# Side-chain replacements in an antibody Fv against a TRAM domain-containing protein

The target is a TRAM domain-containing protein, and the sequence may cover only one of its domains.

Target sequence: MEQDKDSLKKPLKDNAGVFVVQEGRNYDQVIVKDNNGKIGIIRDGKLLKKLKPGDVVKGIIITDKETFFVFRPLEILEKSKSEEYLKQRVIVKEGKNTDVAVIELKGPVVRKFVGKFVEVLLFPMEEKLEV

Starting Fv: VH: EVQLVESGGGLVQPGGSLRLSCVASGLTLGGYPVSWVRQAPGKGLEWVSAIILSYDITYYSDSVKGRFTISRDSSMNTLYLQMDSLRVEDTAVYFCARSIDSGGGGYYLFNHTAEYWGQGTLVTVSS VL: QSVVTQPPSVSAAPGQKVTISCSGGSFDDDDTGVSWYQQLPGTAPKLLIYDDDERPSGIPDRFSGSKSGTSATLDITGLQTGDEADYYCGTLDDRKLAQVFGGGTKLTVL

Backbone model:
């Protein structure tokens, strides 16, 4: 796949558009943005659950408001090259004893890390605040 | 331990106003769509309004647009529904609902898959 | 107004199977998920099925969902008298930017 990402941010065929998926305000949230930095909120659906930051996605702009637009993904055109890390907001729980802690990771991508040595970074956050 | 509790319902005359509250405990609202859904006596469920708290993005059904305003407190733990210019057809039990946590890479905009529901608060609009 | 259609009522005997249908234009692609809710008399709705066929934790497998074409179904097997309730389907309507519910189906267990 070559360098067509800038031209792919424009709507194609009526309300169509191509975007690079980006991190949202929560650790596990994804959004898209247009060339001016306007936030595209991704419409609920099965494809949304498969998106990661860095993916290139084609879809339809359902609504375009002054401060945000709503994006319906149709097809992942290119997967992010780096799928080596996972970011999730989790609660750290007590394990079998006080020297052990556990976390529960969610989503189908978790399977690729099962059985592997990983480095874990923990960043404390407040339970009730937006991240 | 997870609860959503609605309050603020009551009897009001047409043209009047009420403010409903929904208080969450034991769950996070900040990154999820949270909705008001109503049910008129003997009728079905009707979506009213939703907010994505972390972006302050709000949206409304056509039946309430311009009359109802959804908002939240600064802690993102309480939602409000300000209902103005009330009509008899607004009579309903009003539920607060938060979307399911699907995991795996994102929150959903317009999440209609409501897992957590309050028990509702009754609004009666009559002369 | 709902653009989603459900039969107003269905009935079957204990132990039998019942199918509740839900149809509308917003069901015409495989990406848009359909949800199903049970509402027992005098209670709040309870999520039974999401994303067409997924069950939340605690929902028994005698409740199942599917979607094909412009239609979705909720199947309930091994009917019990406690299943007597109103059942709603729900989905996302892109044109309204809104959640929409079907009109509801009253299940009577005879």
């Amino acid at each position: 796949m070559e360098q067509d990402k800038d031209s792919l941010k424009k709507p194609l065929k009526d309300n169509a558009g191509v975007f690079v998926v980006q991190e949202g305000r929560n650790y596990d949230q994804v959004i898209v943005k247009d060339n001016n930095g306007k936030i595209g909120i991704i419409r609920d659906g099965k494809l949304l659950k498969k998106l990661k930051p860095g993916d290139v996605v084609k879809g339809i702009i359902i609504t375009d408001k002054e401060t945000f637009f709503v994006f319906r993904p149709l097809e992942i055109l290119e997967k992010s090259k780096s799928e080596e890390y996972l970011k999730q907001r989790v609660i750290v729980k007590e394990g079998k004893n006080t020297d052990v802690a556990v976390i529960e990771l969610k989503g189908p991508v978790v399977r690729k890390f099962v059985g592997k040595f990983v480095e874990v970074l923990l960043f404390p956050m407040e339970e009730k605040l937006e991240v | 331990e997870v609860q959503l509790v609605e309050s603020g319902g009551g009897l009001v005359q047409p043209g009047g106003s009420l403010r409903l509250s929904c208080v969450a405990s034991g769950l996070t609202l900040g990154g999820y769509p949270v909705s008001w859904v109503r049910q008129a006596p003997g009728k079905g469920l009707e979506w009213v309004s939703a907010i994505i708290l972390s972006y302050d993005i709000t949206y409304y059904s056509d039946s309430v647009k311009g009359r109802f305003t959804i908002s939240r407190d600064s802690s993102m733990n309480t939602l409000y529904l300000q209902m103005d210019s009330l009509r008899v057809e607004d009579t309903a039990v009003y539920f607060c609902a938060r979307s399911i946590d699907s995991g795996g890479g994102g929150y959903y905009l317009f999440n209609h898959t409501a897992e957590y529901w309050g028990q509702g608060t009754l609004v009666t609009v009559s002369s | 107004q709902s653009v989603v259609t459900q039969p107003p009522s269905v009935s079957a005997a204990p132990g039998q199977k019942v199918t509740i249908s839900c149809s509308g234009g917003s069901f015409d692609d495989d990406d848009t998920g359909v949800s199903w809710y049970q509402q027992l008399p005098g209670t709040a709705p309870k999520l039974l099925i999401y994303d067409d066929d997924e069950r939340p934790s605690g929902i028994p497998d005698r409740f199942s969902g599917s979607k094909s074409g412009t239609s979705a179904t909720l199947d309930i097997t091994g009917l019990q008298t406690g299943d007597e309730a109103d059942y709603y389907c729900g989905t996302l309507d892109d044109r309204k930017l809104a959640q929409v519910f079907g009109g509801g189906t009253k299940l009577t267990v005879l």

The site on the target combines loops bearing Arg25, Asp28, Gln29, Arg43 and Asp44, a helical stretch from Lys46 to Lys49, and strands bearing Ile39, Ile41, Ile62, Val70 and Arg72. All structures and changes in binding here come from computation, not experiment.

Numbering runs sequentially along each chain. Binder residues are labelled VH or VL, and unlabelled residues are the target's. Each mutant is built from and compared with the reference, the best design so far.

## VH Y55G and Y107F

Under VH Y55G and Y107F, predicted binding is far worse. In the reference, VH Tyr55 (CDR-H2) rests against Arg25, Ile39 and Ile41 and hydrogen-bonds to Gln29 and the Arg25 backbone. VH Tyr107 (CDR-H3) lies along Asp28 and Gln29 and hydrogen-bonds to Arg89.

The mutant cannot be placed reliably. Glycine removes a whole ring from a hydrophobic patch, plausibly a greater loss than the hydroxyl at VH 107, though the two are not separated. The starting design remains the reference.

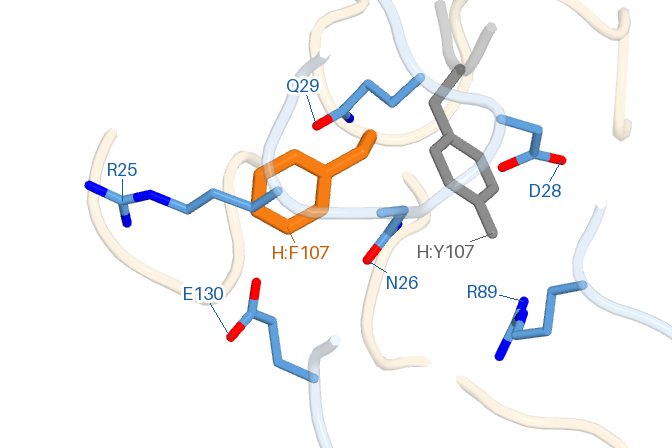
VH Y107F laid onto the reference pose near target Asp28, Gln29 and Arg89, with the old side chain gray, the new one orange and target residues blue. Only one of the repeated predictions is pictured each time, with dashes for its possible hydrogen bonds; the description keeps to bonds found in a majority of the models.

## VL D30Y and D94Y

Computed for VL D30Y and D94Y: weaker binding. VL Asp30 (CDR-L1) only grazes Lys46, but VL Asp94 (CDR-L3) forms salt bridges with Arg43 and Arg72 beside Ile62. The mutant's pose is uncertain. Putting a bulky, neutral ring where a carboxylate meets arginines is the likelier cause. Both aspartates stay.

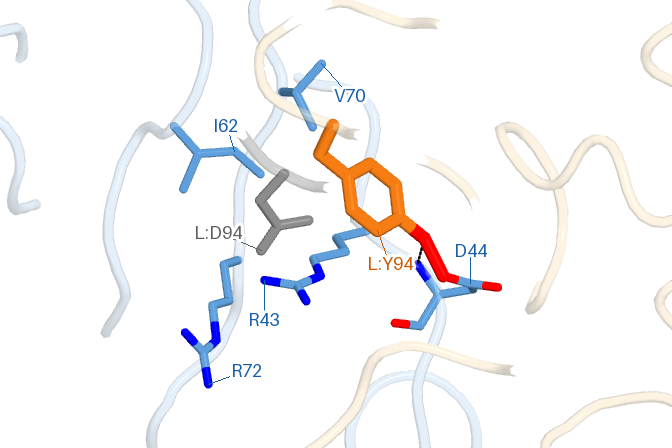
VL D94Y with target Arg43, Ile62 and Arg72.

## VH Y55F and Y107F, VL L97Y

For the mutant with VH Y55F, VH Y107F and VL L97Y, binding probably deteriorates. The phenylalanines keep the rings but lack the hydrogen-bonding hydroxyls, and tyrosine enlarges VL Leu97 (CDR-L3), which sits against Thr63 and Val70. No dependable pose emerges, so lost hydrogen bonds and crowding both remain possible explanations. The reference is unchanged.

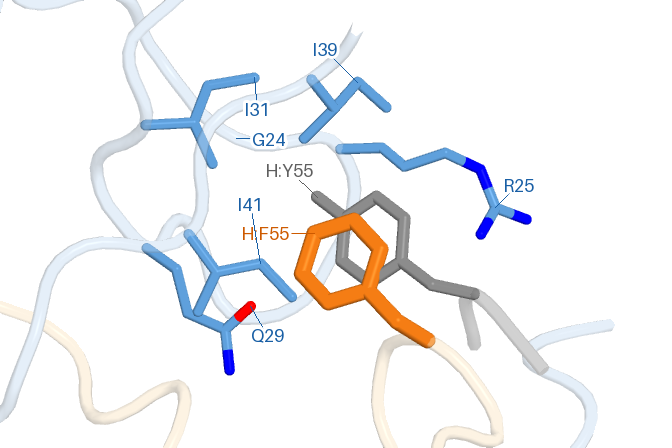
VH Y55F with target Arg25, Gln29, Ile39 and Ile41.

## VH Y55K and Y108W, VL D94Y

In a word, the prediction for VH Y55K, VH Y108W and VL D94Y is worse, and by a wide margin. Lysine brings positive charge to a position near Arg25 and the isoleucines. Tryptophan enlarges VH Tyr108 (CDR-H3), which fits against Asp44, Leu48 and Lys49, and the VL Asp94 salt bridges are forfeited again. Without a trustworthy pose, the damage cannot be apportioned. None is kept.

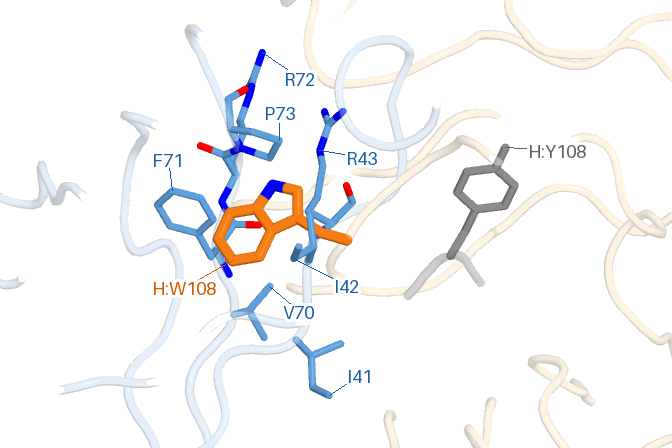
VH Y108W laid onto the reference pose, with target Ile41, Arg43, Val70 and Arg72.

## VH D101N and Y107L

Under VH D101N and Y107L, predicted binding is essentially unaffected. VH 101 (CDR-H3) makes no lasting target contact as either residue. VH Leu107 still touches Gln29 but gives up Asp28 and the Arg89 hydrogen bond, while the VH Gly31 backbone gains a bond to Gln29.

The tyrosine at VH 107 thus looks dispensable, which shifts suspicion for the earlier losses toward its companion replacements. The reference stands.

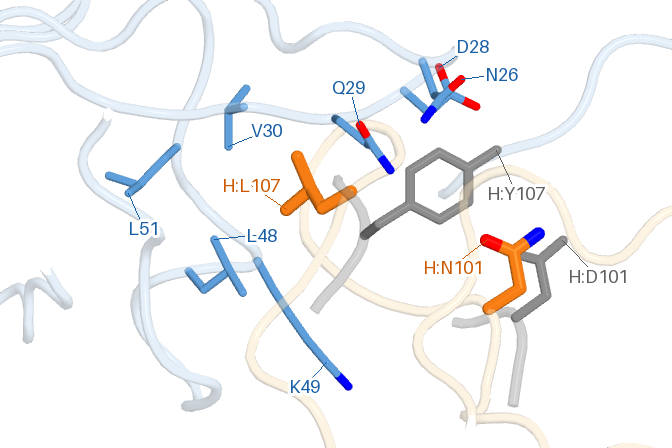
VH Y107L and D101N with target Asp28, Gln29, Leu48 and Lys49.

## VH S102A, VL D29E and L97Y

Computed for VH S102A, VL D29E and VL L97Y: weaker binding. VH Ser102 (CDR-H3) has no stable contact in the reference, while VL Asp29 (CDR-L1) pairs with Arg72. Glutamate keeps that charge but extends its reach, and tyrosine may again be too large beside Thr63 and Val70. The pose is too uncertain to test either idea, and the mutant is dropped.

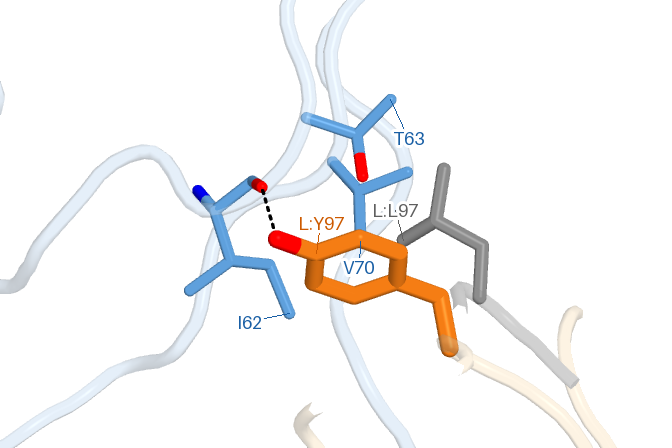
VL L97Y with target Ile62, Thr63 and Val70.

## VH Y32N, Y55R and Y107G

For the VH Y32N, Y55R and Y107G mutant, binding probably deteriorates sharply. VH Tyr32 (CDR-H1) has no consistent target contact. Arginine at VH 55 would trade a ring on the isoleucines for a like charge near Arg25, and glycine strips away the VH 107 side chain. The model settles on no reliable arrangement, as in every mutant so far lacking VH Tyr55. The reference is retained.

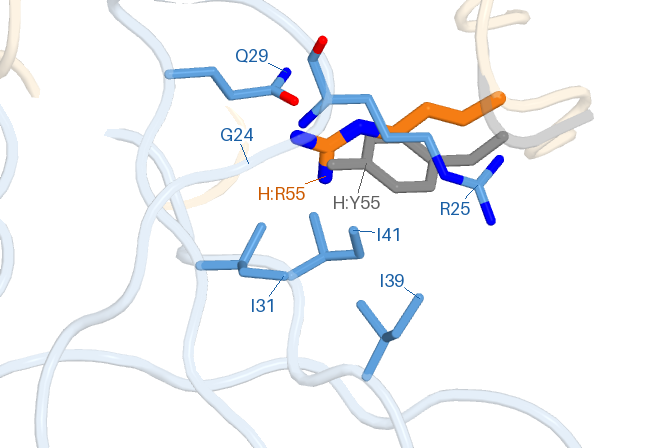
VH Y55R laid onto the reference pose, with target Arg25, Gln29, Ile39 and Ile41.

## VH T113K, VL D51Q and L97I

Summed up in a word, the forecast for VH T113K, VL D51Q and VL L97I is neutral. VH 113 (CDR-H3), previously uninvolved, gains a salt bridge to Asp44. VL 51 (CDR-L2) loses its bridge to Lys49 and only brushes Asp44 and Gly45. VL Ile97 keeps Thr63 but loses Val70.

The pose moves, bringing VH Tyr59 against Phe68 and letting VH Tyr107 hydrogen-bond to Gln29. Gains and losses may simply cancel, and nothing is carried forward.

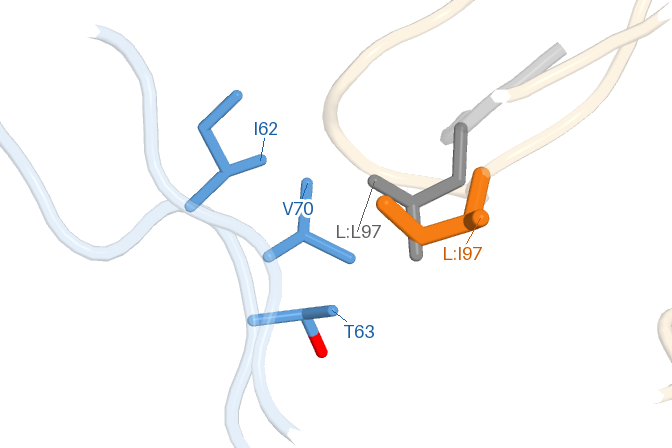
VL L97I with target Ile62, Thr63 and Val70.

## VH H112T, VL G33S and L92W

Under VH H112T, VL G33S and VL L92W, predicted binding is better. VH His112 (CDR-H3) only skims Asp44, whereas threonine hydrogen-bonds to it. VL Leu92 (CDR-L3) hardly reaches Arg43 and Asp44, whereas tryptophan lies against both. VL Ser33 (CDR-L1) adds a faint touch on Lys46, and in the adjusted pose VH Ser54 bonds to Gln29.

A hydroxyl suits a carboxylate and a broad indole suits an arginine, so filling loose spots around this loop plausibly explains the gain, although no replacement is isolated. This mutant becomes the reference.

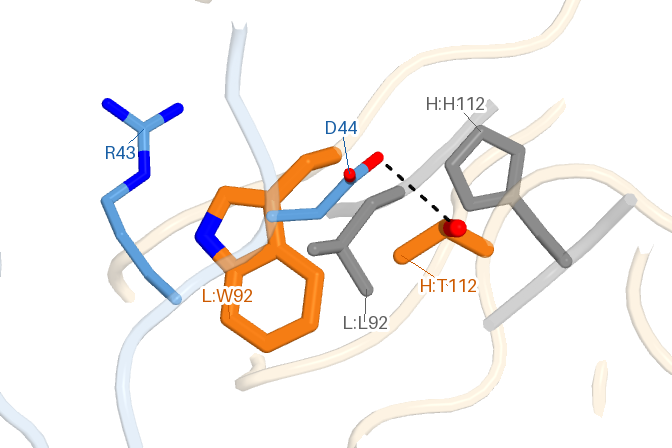
VL L92W and VH H112T with target Arg43 and Asp44.

## VH G105S and N111G

Computed for VH G105S and N111G: tighter binding. Within CDR-H3, VH 105 exchanges a slight contact with Asp28 for one with Lys49. VH Asn111 has no steady partner, but glycine there makes a backbone hydrogen bond to Asp44, and the VH Leu109 backbone now does too. VL Asp52 settles against Lys46, while VL Asp94 loses some packing with Arg43.

Glycine may let the loop turn its amides toward the Asp44 carboxylate. Both replacements enter the reference.

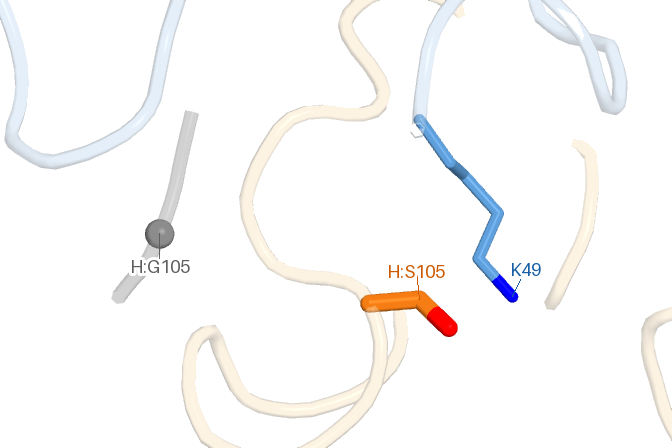
VH G105S near target Lys49, with the old binder laid onto the new pose.

## VL D31E, T32F and D94N

For the VL D31E, T32F and D94N mutant, binding probably deteriorates severely. All three original residues engage Arg43, VL Asp31 and VL Asp94 by salt bridges and VL Thr32 by a hydrogen bond. VL Asp31 (CDR-L1) also bonds to the backbone of Lys46 and Leu47.

The mutant has no credible pose. Lengthening one acid, neutralizing another and removing the hydroxyl probably dismantles a closely fitted polar network. The reference is kept.

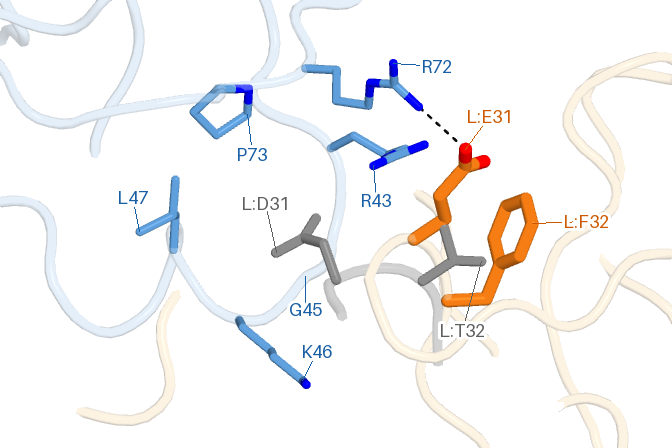
VL D31E and T32F with target Arg43, Lys46 and Leu47.

## VH Y107A and T113P

The one-word prediction for VH Y107A and T113P is better. In the current reference, VH Tyr107 touches only Asp28. Alanine nestles against Asp28 and Gln29 and forms a main-chain hydrogen bond with Asp28. The pose shifts, and VH Ser102 now bonds to Asp28 and, through its backbone, to Lys49. VL Asp51 loses its Lys49 salt bridge, and VL Asp52 its packing with Lys46.

The smaller side chain may let CDR-H3 approach more closely. VH 113 has no steady contact before or after, so any benefit from proline is presumably indirect. Both are carried into the reference.

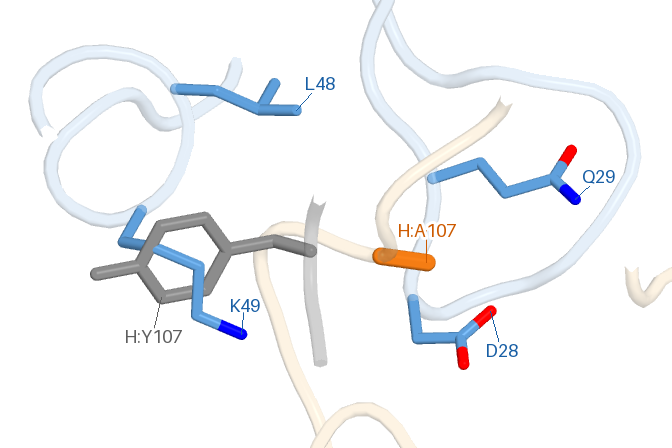
VH Y107A with target Asp28, Gln29, Leu48 and Lys49.

## VH Y108N and VL W92L

Under VH Y108N and VL W92L, predicted binding is far worse. VH Tyr108 spans Asp44, Gly45, Leu48 and Lys49, but asparagine reaches only Asp44, with a hydrogen bond. Leucine at VL 92 gives up tryptophan's hold on Arg43 and Asp44.

As the binder shifts, the backbone bonds from VH Ser102 to Lys49 and VH Leu109 to Asp44 disappear. VL Asp51 regains Lys49 but also approaches the like-charged Asp44. The new polar contacts apparently cannot replace the buried rings, so both aromatics stay.

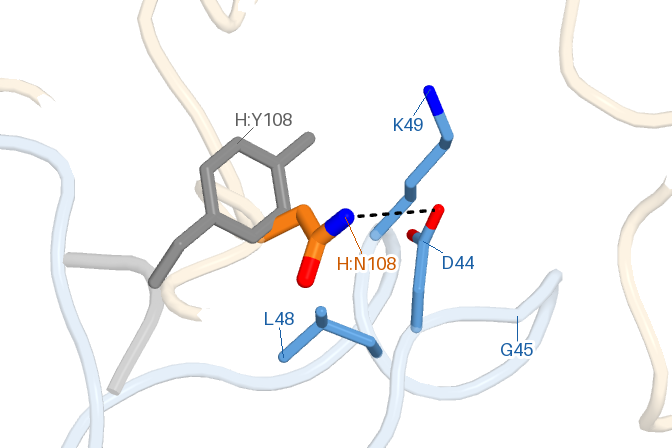
VH Y108N with target Asp44, Gly45, Leu48 and Lys49.

## VH T58Y and L109F

Computed for VH T58Y and L109F: much weaker binding. VH 58 (CDR-H2) makes no stable contact either way. VH Leu109 fits against Gln29 and Ile41 and bonds to Asp44 through its backbone, whereas phenylalanine lies against Arg43 and Asp44 instead.

In the altered pose, VH Tyr55 leaves Ile41, and the bonds from VH Ser54 to Gln29 and VH Ser102 to Asp28 break. New contacts, including VH Phe110 with Phe68, do not compensate. The ring may be too bulky for leucine's niche, and the mutant is set aside.

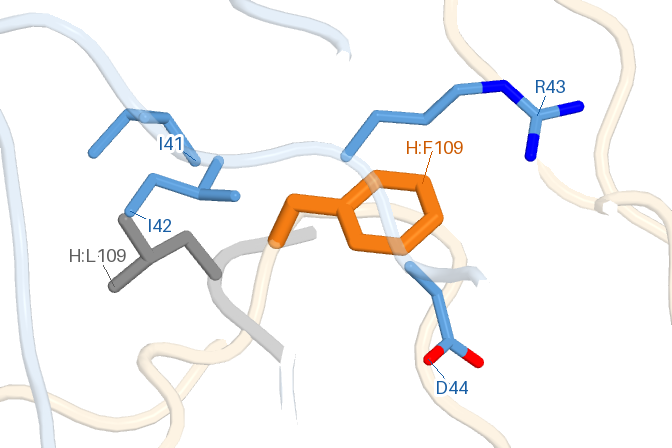
VH L109F with target Ile41, Arg43 and Asp44, the old binder laid onto the new pose.

## The final design

The best design carries VH G105S, Y107A, N111G, H112T and T113P with VL G33S and L92W. Its predicted binding is far better than the starting design's, and the modelled interface is moderately confident.

Final Fv: VH: EVQLVESGGGLVQPGGSLRLSCVASGLTLGGYPVSWVRQAPGKGLEWVSAIILSYDITYYSDSVKGRFTISRDSSMNTLYLQMDSLRVEDTAVYFCARSIDSGGSGAYLFGTPAEYWGQGTLVTVSS VL: QSVVTQPPSVSAAPGQKVTISCSGGSFDDDDTSVSWYQQLPGTAPKLLIYDDDERPSGIPDRFSGSKSGTSATLDITGLQTGDEADYYCGTWDDRKLAQVFGGGTKLTVL

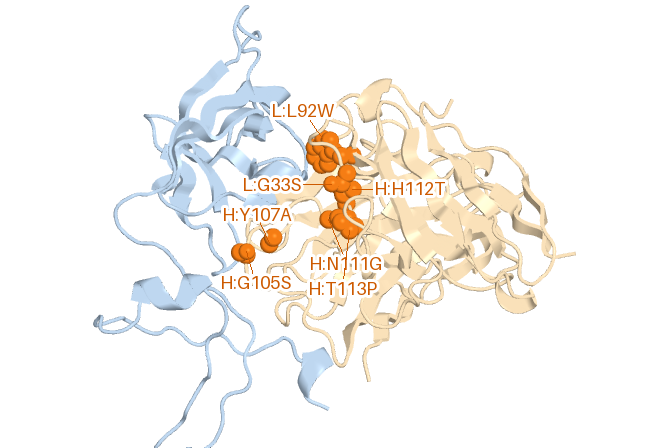
The whole final complex, with the target pale blue, the binder pale orange and side chains that differ from the start as orange spheres.

## What this target wants

The predictions favor short acids at VL 29, 31 and 94 and a hydroxyl at VL 32 around Arg43 and Arg72, with VL Asp52 facing Lys46. Asp44 is best met by the CDR-H3 backbone and VH Thr112, with glycine at VH 111. A small residue at VH 107 accompanies close backbone pairing with Asp28.

The favored packing comes from VH Tyr55 over Ile39 and Ile41, VH Tyr108 against Leu48 and Lys49, and VL Trp92 against Arg43 and Asp44. Aliphatic side chains suit VH 109 and VL 97.

Avoid replacing VH Tyr55, shrinking VH Tyr108 or VL Trp92, disturbing the acids around Arg43, or putting rings at VH 109 or VL 97. Each occurs in mutants with weaker predicted binding, though always alongside other replacements, so these preferences remain inferences.